# Designing a minibinder against a phage tail protein

The binder covers a mostly helical surface of a phage tail protein, where hydrophobic side chains lie beside positively charged ones. The structures and binding effects described here are computed predictions, not measurements.

Target sequence: MHLSIDSLKEAGAFTGAPIEKEITWKQGDKELTATVYVRPLSYSTAVSDLLAMNGKVDGVAGRIAASIVDEEGKPVFTPADITGEADPGRGALDGNLTIALLTVIAEVNNLGKTTSSAN

Starting 90-residue minibinder: SIEKAFAVLDFLAADEVRGNARPDEGYTEEDADRELETPLSERFFRLIFRAFGVEDEEEYRRLEEEGKRRAREVAREVLREIREARRRAQ

A model of the two together, with the target as the first chain:
Amino acid sequence: MHLSIDSLKEAGAFTGAPIEKEITWKQGDKELTATVYVRPLSYSTAVSDLLAMNGKVDGVAGRIAASIVDEEGKPVFTPADITGEADPGRGALDGNLTIALLTVIAEVNNLGKTTSSAN
Amino acid sequence: SIEKAFAVLDFLAADEVRGNARPDEGYTEEDADRELETPLSERFFRLIFRAFGVEDEEEYRRLEEEGKRRAREVAREVLREIREARRRAQ
Repeated sequence: MHLSIDSLKEAGAFTGAPIEKEITWKQGDKELTATVYVRPLSYSTAVSDLLAMNGKVDGVAGRIAASIVDEEGKPVFTPADITGEADPGRGALDGNLTIALLTVIAEVNNLGKTTSSAN
Repeated sequence: SIEKAFAVLDFLAADEVRGNARPDEGYTEEDADRELETPLSERFFRLIFRAFGVEDEEEYRRLEEEGKRRAREVAREVLREIREARRRAQ
């Protein structure tokens, strides 16, 4: 490739570049699939410290909001979208979707860890 | 899958420790350990394991104890990383 900021961004060479992931969760009888983009924690450490909230539920919402972006790198959720405070009539984000999001966030942030070989 | 439950719990433990420790240089492993013994933490462990299919109480109790052990290790690792990063920034 030609070395440029754009080609390096496309190749994912910068730290903190969003990682494309597919998630699946059950909602009622249906199994739903979506594509999400996850920012690794190393990019968001300084930014997300301000999003950390008291209590475990608020902290979870803050982490999801900081980590899940669209393909342009913009946050998809606010913490209030996830907790339901943004629209009480709409309510909180689906529990299975929330767990699916946490699972993929954890997966992305564990990619750099050394794991024992099973053999 | 139980491995995914632990991955979620490990990530959240690390994230909580960072959120507490970065603004507070006095935050210690003992502070993190105290938080693990709260009723809120127990409810959260149960929520996560139940979401991954754990319904048996004996199995839950064993998994909860392992989850706490892992969270203590995570807290030690994260605090070590933060302290090292502070030294390198000097």

At the start, the binder's first helix lays Val8, Phe11 and Leu12 across target Val60, Arg63 and the stretch from Leu102 to Asn109. Binder Asp15 and Glu16 form salt bridges with target Arg63 and Lys56, respectively. Binder Leu40 and Phe44 also meet Lys56, while Ala51 and Phe52 rest on target Ile99.

Every replacement is in the binder, and each trial is compared with the running best, initially this design.

## Trial 1

What does D15Y+E16F do in the first helix?

Prediction: Binding is expected to be weaker. Uncharged aromatic rings cannot reproduce the salt bridges to target Arg63 and Lys56, and the variant has no reliable placement. Lost charge pairing is a plausible cause, though the two replacements cannot be separated.

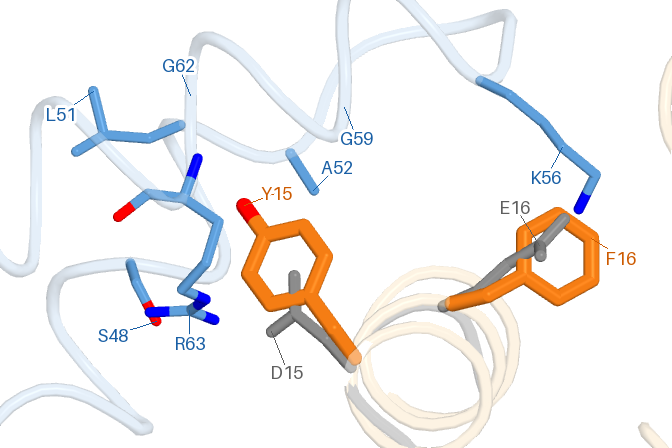
D15Y+E16F laid onto the earlier pose near target Lys56 and Arg63, with old side chains gray, new ones orange and target residues blue. Here and below, any dashes link polar atoms that lie close in one sampled model; the description keeps to bonds found in a majority of the models.

## Trial 2

How does G19P fare, further along that helix?

Prediction: Predicted affinity decreases. Gly19 has no steady target contact, yet the proline variant's position becomes uncertain. Proline lacks a backbone hydrogen-bond donor and may distort the helix.

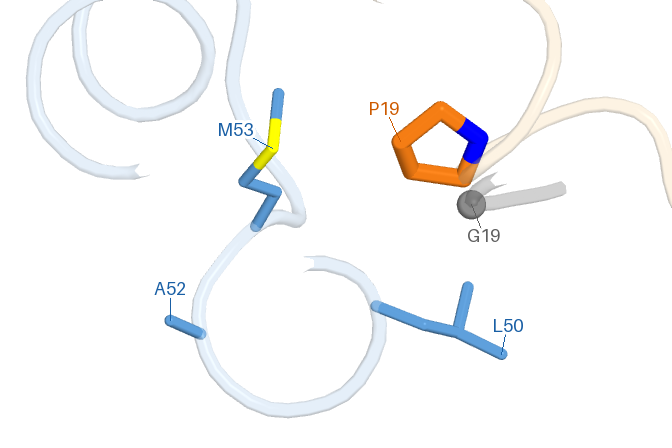
G19P with target Leu50, Ala52 and Met53.

## Trial 3

What follows from D15Y+F52M, spanning the first and third helices?

Prediction: The pair is expected to hurt. It removes the charge facing target Arg63 and swaps the ring on target Ile99 for a flexible chain. No dependable pose emerges, and either replacement could contribute.

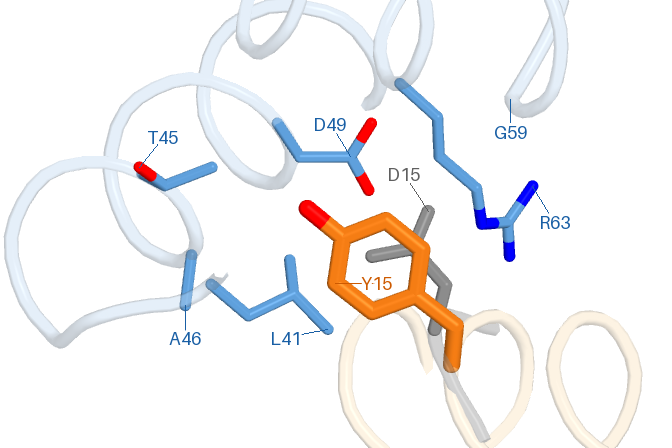
D15Y with target Thr45, Asp49 and Arg63.

## Trial 4

What about the aliphatic pair D15A+E16I?

Prediction: Predicted binding is weaker. The salt bridges to target Arg63 and Lys56 again become impossible, and the docking is unresolved. Since aliphatic and aromatic pairs both lose, missing charge seems a likelier explanation than ring bulk.

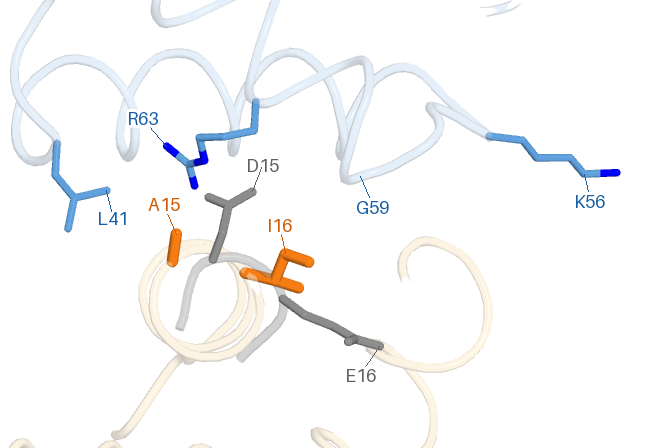
D15A+E16I with target Lys56 and Arg63.

## Trial 5

What happens with E16Q alone?

Prediction: It is predicted to be tolerated, with no clear gain, so the running best stays. The pose shifts, and the salt bridge to target Lys56 fades to a glancing contact. A neutral, polar side chain of similar size apparently suffices here.

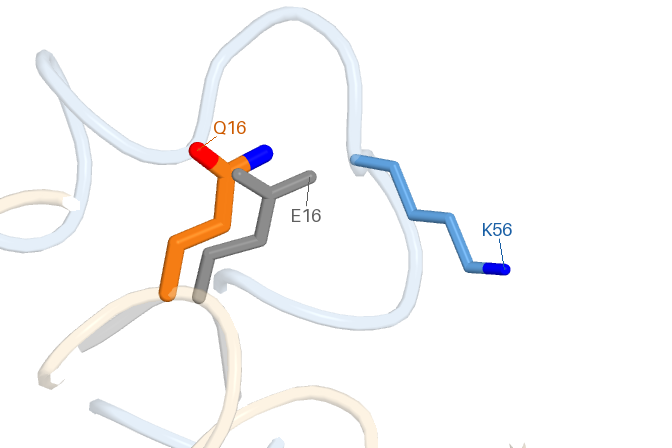
E16Q with target Lys56.

## Trial 6

How does R22S, in a binder loop, affect binding?

Prediction: Predicted affinity is about the same, and Arg22 is retained. The arginine only brushes target Thr45 and Asp49, while the shorter serine makes no lasting contact. Those peripheral touches seem to contribute little.

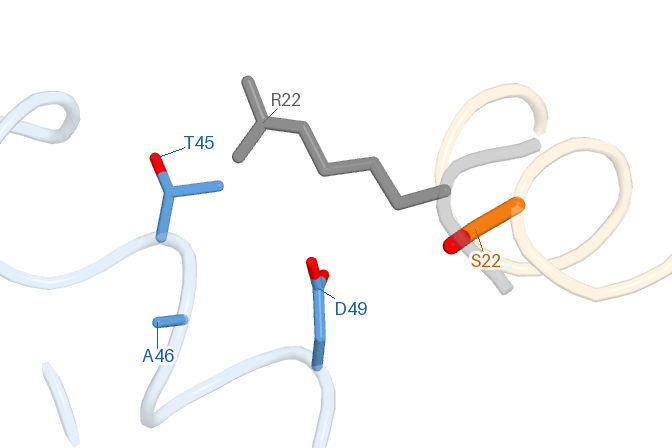
R22S with target Thr45, Ala46 and Asp49.

## Trial 7

What is the effect of R18M in the first helix?

Prediction: The result is a predicted loss. Arg18 merely grazes target Leu41, but with uncharged methionine the binder cannot be placed with confidence. So faint a contact does not explain the outcome.

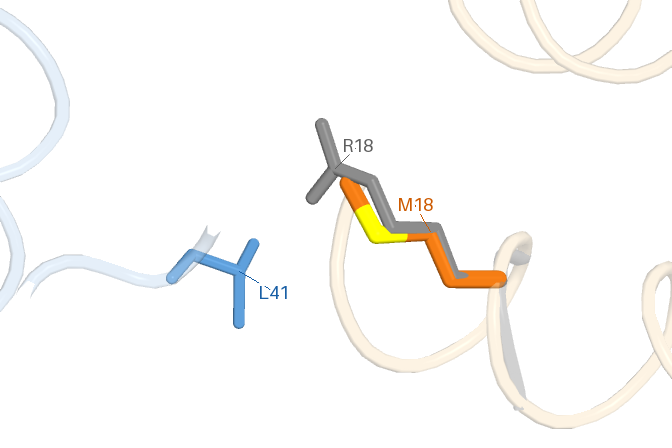
R18M laid onto the earlier pose beside target Leu41.

## Trial 8

How does D15Y behave by itself?

Prediction: It is predicted to be damaging. Tyrosine cannot form the salt bridge with target Arg63, and the binding geometry becomes doubtful. This replacement alone could therefore account for the losses in trials 1 and 3, though it does not clear its partners.

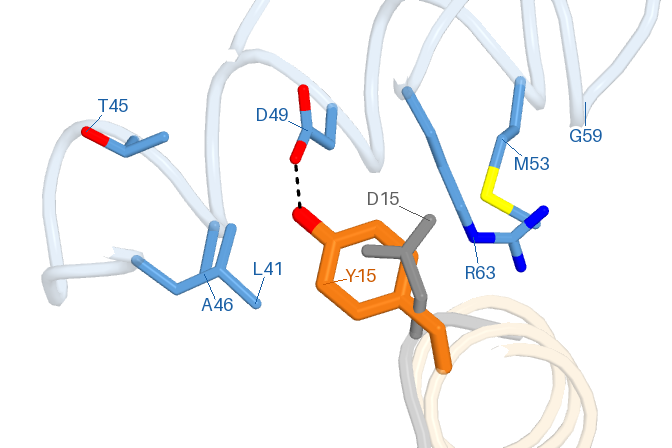
D15Y with target Leu41, Asp49 and Arg63.

## Trial 9

What does I48L do in the third helix?

Prediction: Predicted binding is much stronger, and this variant becomes the running best. Ile48 hardly reaches target Ile99, whereas leucine nestles against it. The pose shifts, bringing binder Phe44 onto target Ile99 and Leu102, while Glu16 loses its salt bridge to target Lys56. Leucine branches further from the backbone than isoleucine, which probably lets these hydrophobic surfaces fit more closely.

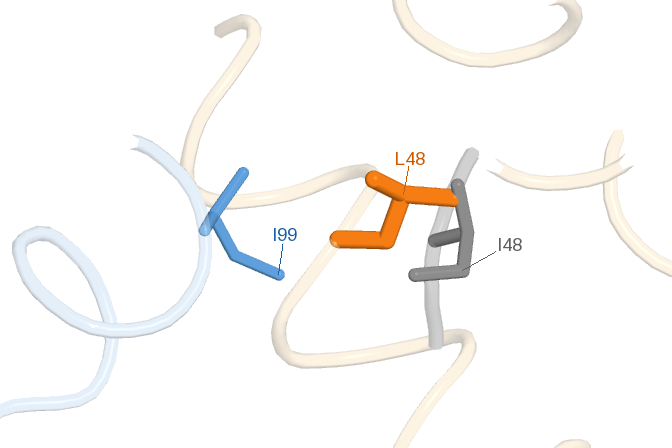
I48L with target Ile99.

## Trial 10

With Leu48 in place, how does F44L fare?

Prediction: The expected effect is neutral, so Phe44 stays. Its ring covers target Val60, Ile99 and Leu102, while leucine holds only Val60. In the shifted pose, binder Phe52 leaves target Ile99 and Asp15 adds close contact with target Arg63. That rearrangement may offset the reduced coverage.

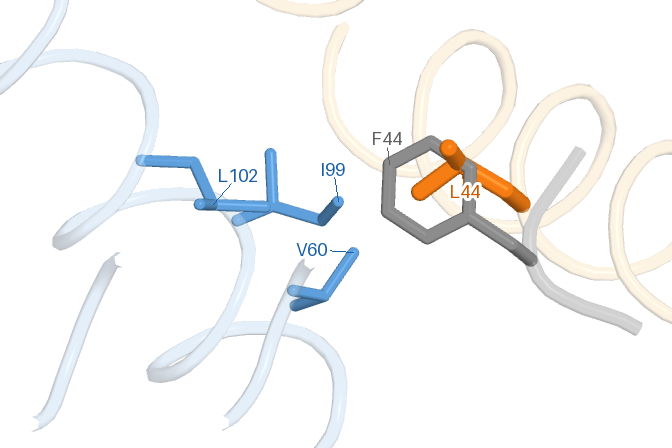
F44L with target Val60, Ile99 and Leu102.

## Trial 11

What comes of F44Q+F52L, both in the third helix?

Prediction: Predicted affinity decreases sharply, and no settled pose remains. Polar glutamine is probably a poor partner for target Val60, Ile99 and Leu102, which Phe44 covers. Phe52's ring on Ile99 is removed too, so the cause is not isolated.

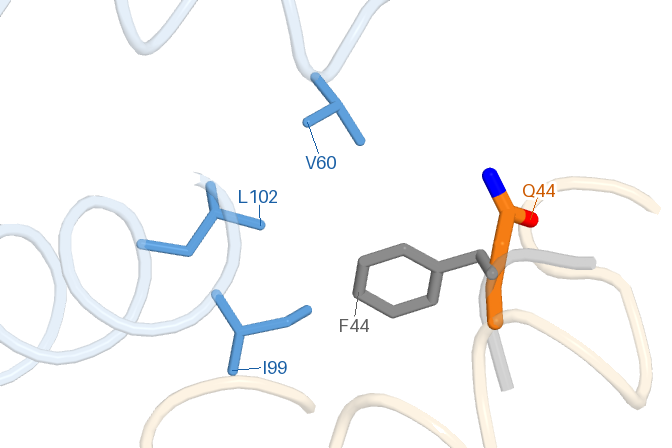
F44Q with target Val60, Ile99 and Leu102.

## Trial 12

How does the binder respond to F11Y+F52M?

Prediction: There is a large predicted loss, with an uncertain docking. Phe11 lies against target Arg63, Ile105, Ala106 and Asn109, where an added hydroxyl might be hard to accommodate. Methionine might also cover target Ile99 less well than Phe52 does.

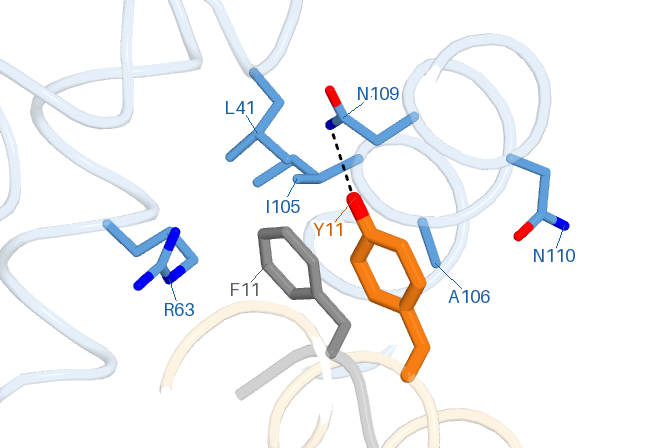
F11Y with target Arg63, Ile105, Ala106 and Asn109.

## Trial 13

What does D15I do to the running best?

Prediction: It is expected to hurt greatly. Isoleucine offers target Arg63 no countercharge, and the complex lacks a trustworthy arrangement. Together with the tyrosine and alanine variants, this suggests that Asp15's salt bridge helps anchor the binder.

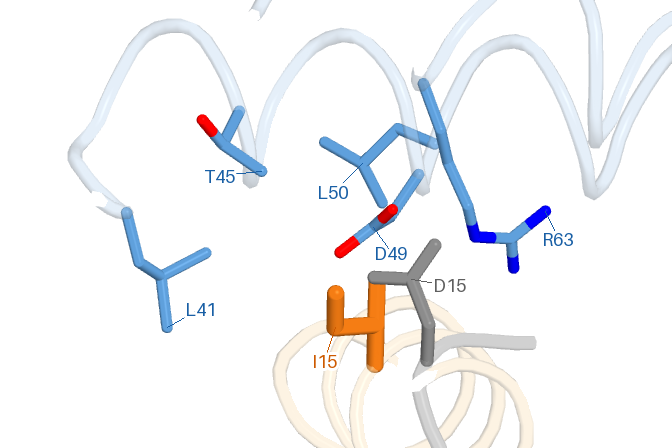
D15I with target Leu41, Asp49 and Arg63.

## Trial 14

What is the outcome of F11V+F44V?

Prediction: Predicted binding is far weaker, with no convincing placement. Phe11 spans target Arg63 and the surface around Ile105, while Phe44 spans target Val60, Ile99 and Leu102. Valine is hydrophobic but probably too short to fill these spaces, although neither replacement is tested alone.

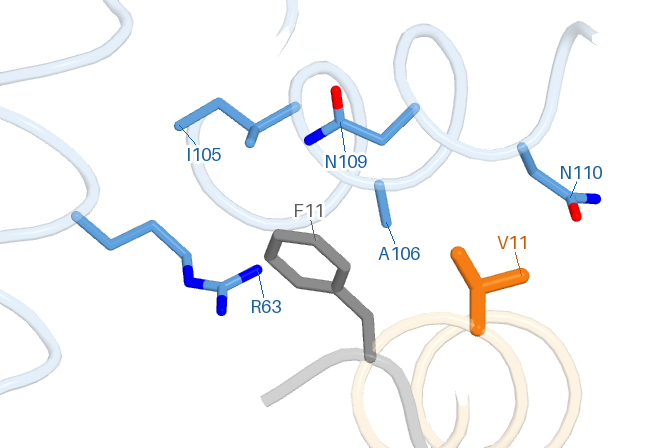
F11V with target Arg63, Ile105, Ala106 and Asn109.

## Trial 15

What results from L47A+F52L in the third helix?

Prediction: The pair is predicted to be severely damaging. Leu47 rests on target Gly95 and Phe52 on target Ile99; with both shortened, the pose is undetermined. Reduced hydrophobic coverage is a reasonable explanation, but each replacement's share is unknown.

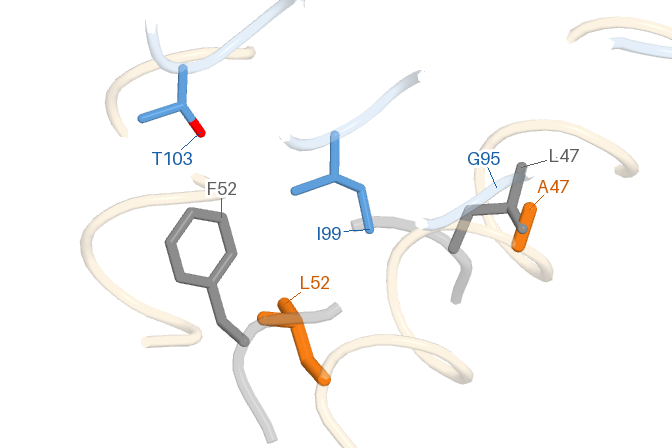
L47A+F52L with target Gly95, Ile99 and Thr103.

## Trial 16

How does R18L perform in the first helix?

Prediction: Predicted affinity decreases. Arg18 has no persistent contact in the running best, whereas leucine meets target Tyr43 in a shifted pose. The added contact does not explain the loss. Since methionine also loses, arginine's charge or polarity may matter indirectly.

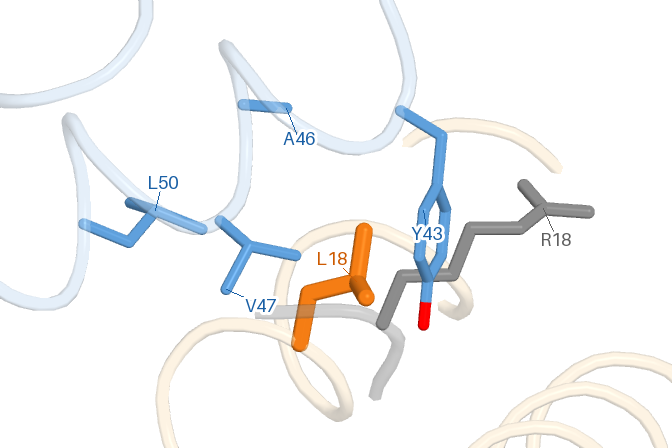
R18L with target Tyr43, Ala46, Val47 and Leu50.

## Trial 17

What does F6Y+P39L do in the first and second helices?

Prediction: It brings a large predicted gain, and both replacements join the running best. Position 6 has no steady target contact with either ring. Pro39 has none either, but Leu39 lies against target Gly59, whose lack of a side chain leaves room for a neighbor. As the pose shifts, binder Glu16 forms a salt bridge with target Arg63, and Phe11 loses contact with that arginine. The new leucine contact and charge pairing may explain the gain, but neither replacement can be credited alone.

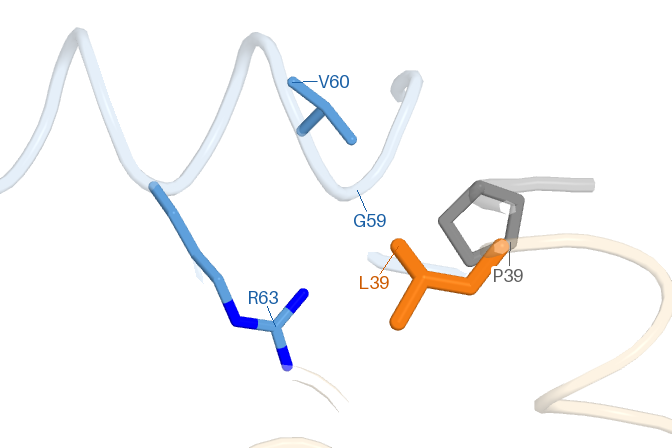
P39L with target Gly59, Val60 and Arg63.

## Trial 18

What happens with V8L in the first helix?

Prediction: Predicted binding is essentially unchanged, so Val8 remains. Valine touches target Leu102 and Thr103, while leucine keeps only Leu102 as the pose shifts. Extra bulk seems to add nothing here.

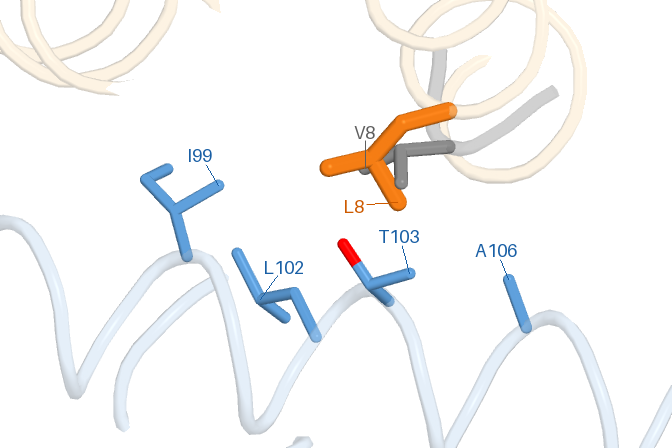
V8L with target Ile99, Leu102, Thr103 and Ala106.

## The overall best design

The best design carries F6Y+P39L+I48L. Its predicted binding is much stronger than that of the starting design, and its interface is modelled with confidence.

Final sequence: SIEKAYAVLDFLAADEVRGNARPDEGYTEEDADRELETLLSERFFRLLFRAFGVEDEEEYRRLEEEGKRRAREVAREVLREIREARRRAQ

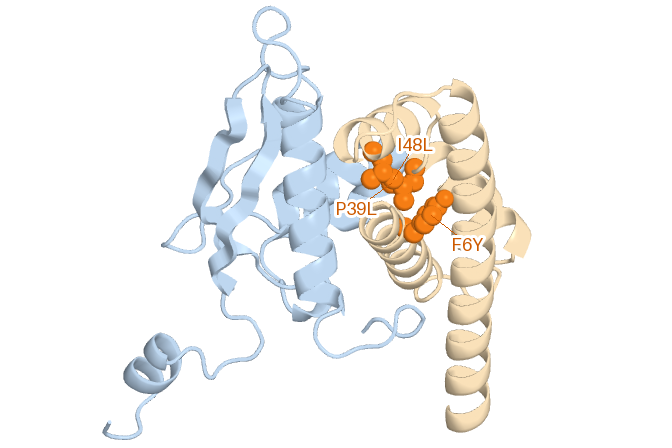
The final complex, with the target pale blue, the binder pale orange and side chains that differ from the start as orange spheres.

## What this target wants from a binder

The predictions favor a close hydrophobic fit around target Ile99, which binder Phe44, Leu47, Leu48, Ala51 and Phe52 surround. Leucine is clearly preferred to isoleucine at position 48. Position 44 also reaches target Val60 and Leu102, and accepts phenylalanine or leucine.

In the first helix, they favor valine or leucine at position 8, against target Leu102, and keeping Phe11, which covers target Leu41, Ile105, Ala106 and Asn109. Target Arg63 pairs with binder Asp15 and Glu16. Asp15 appears the more important, since glutamine is tolerated at position 16 in the starting design. Leu39 over target Gly59 is favored in combination with Tyr6.

The predictions argue against hydrophobic replacements of binder Asp15 or Arg18, and against proline at position 19. They also discourage shrinking or adding polarity to several hydrophobic contact residues at once, though the evidence on Phe11, Leu47 and Phe52 comes only from paired replacements.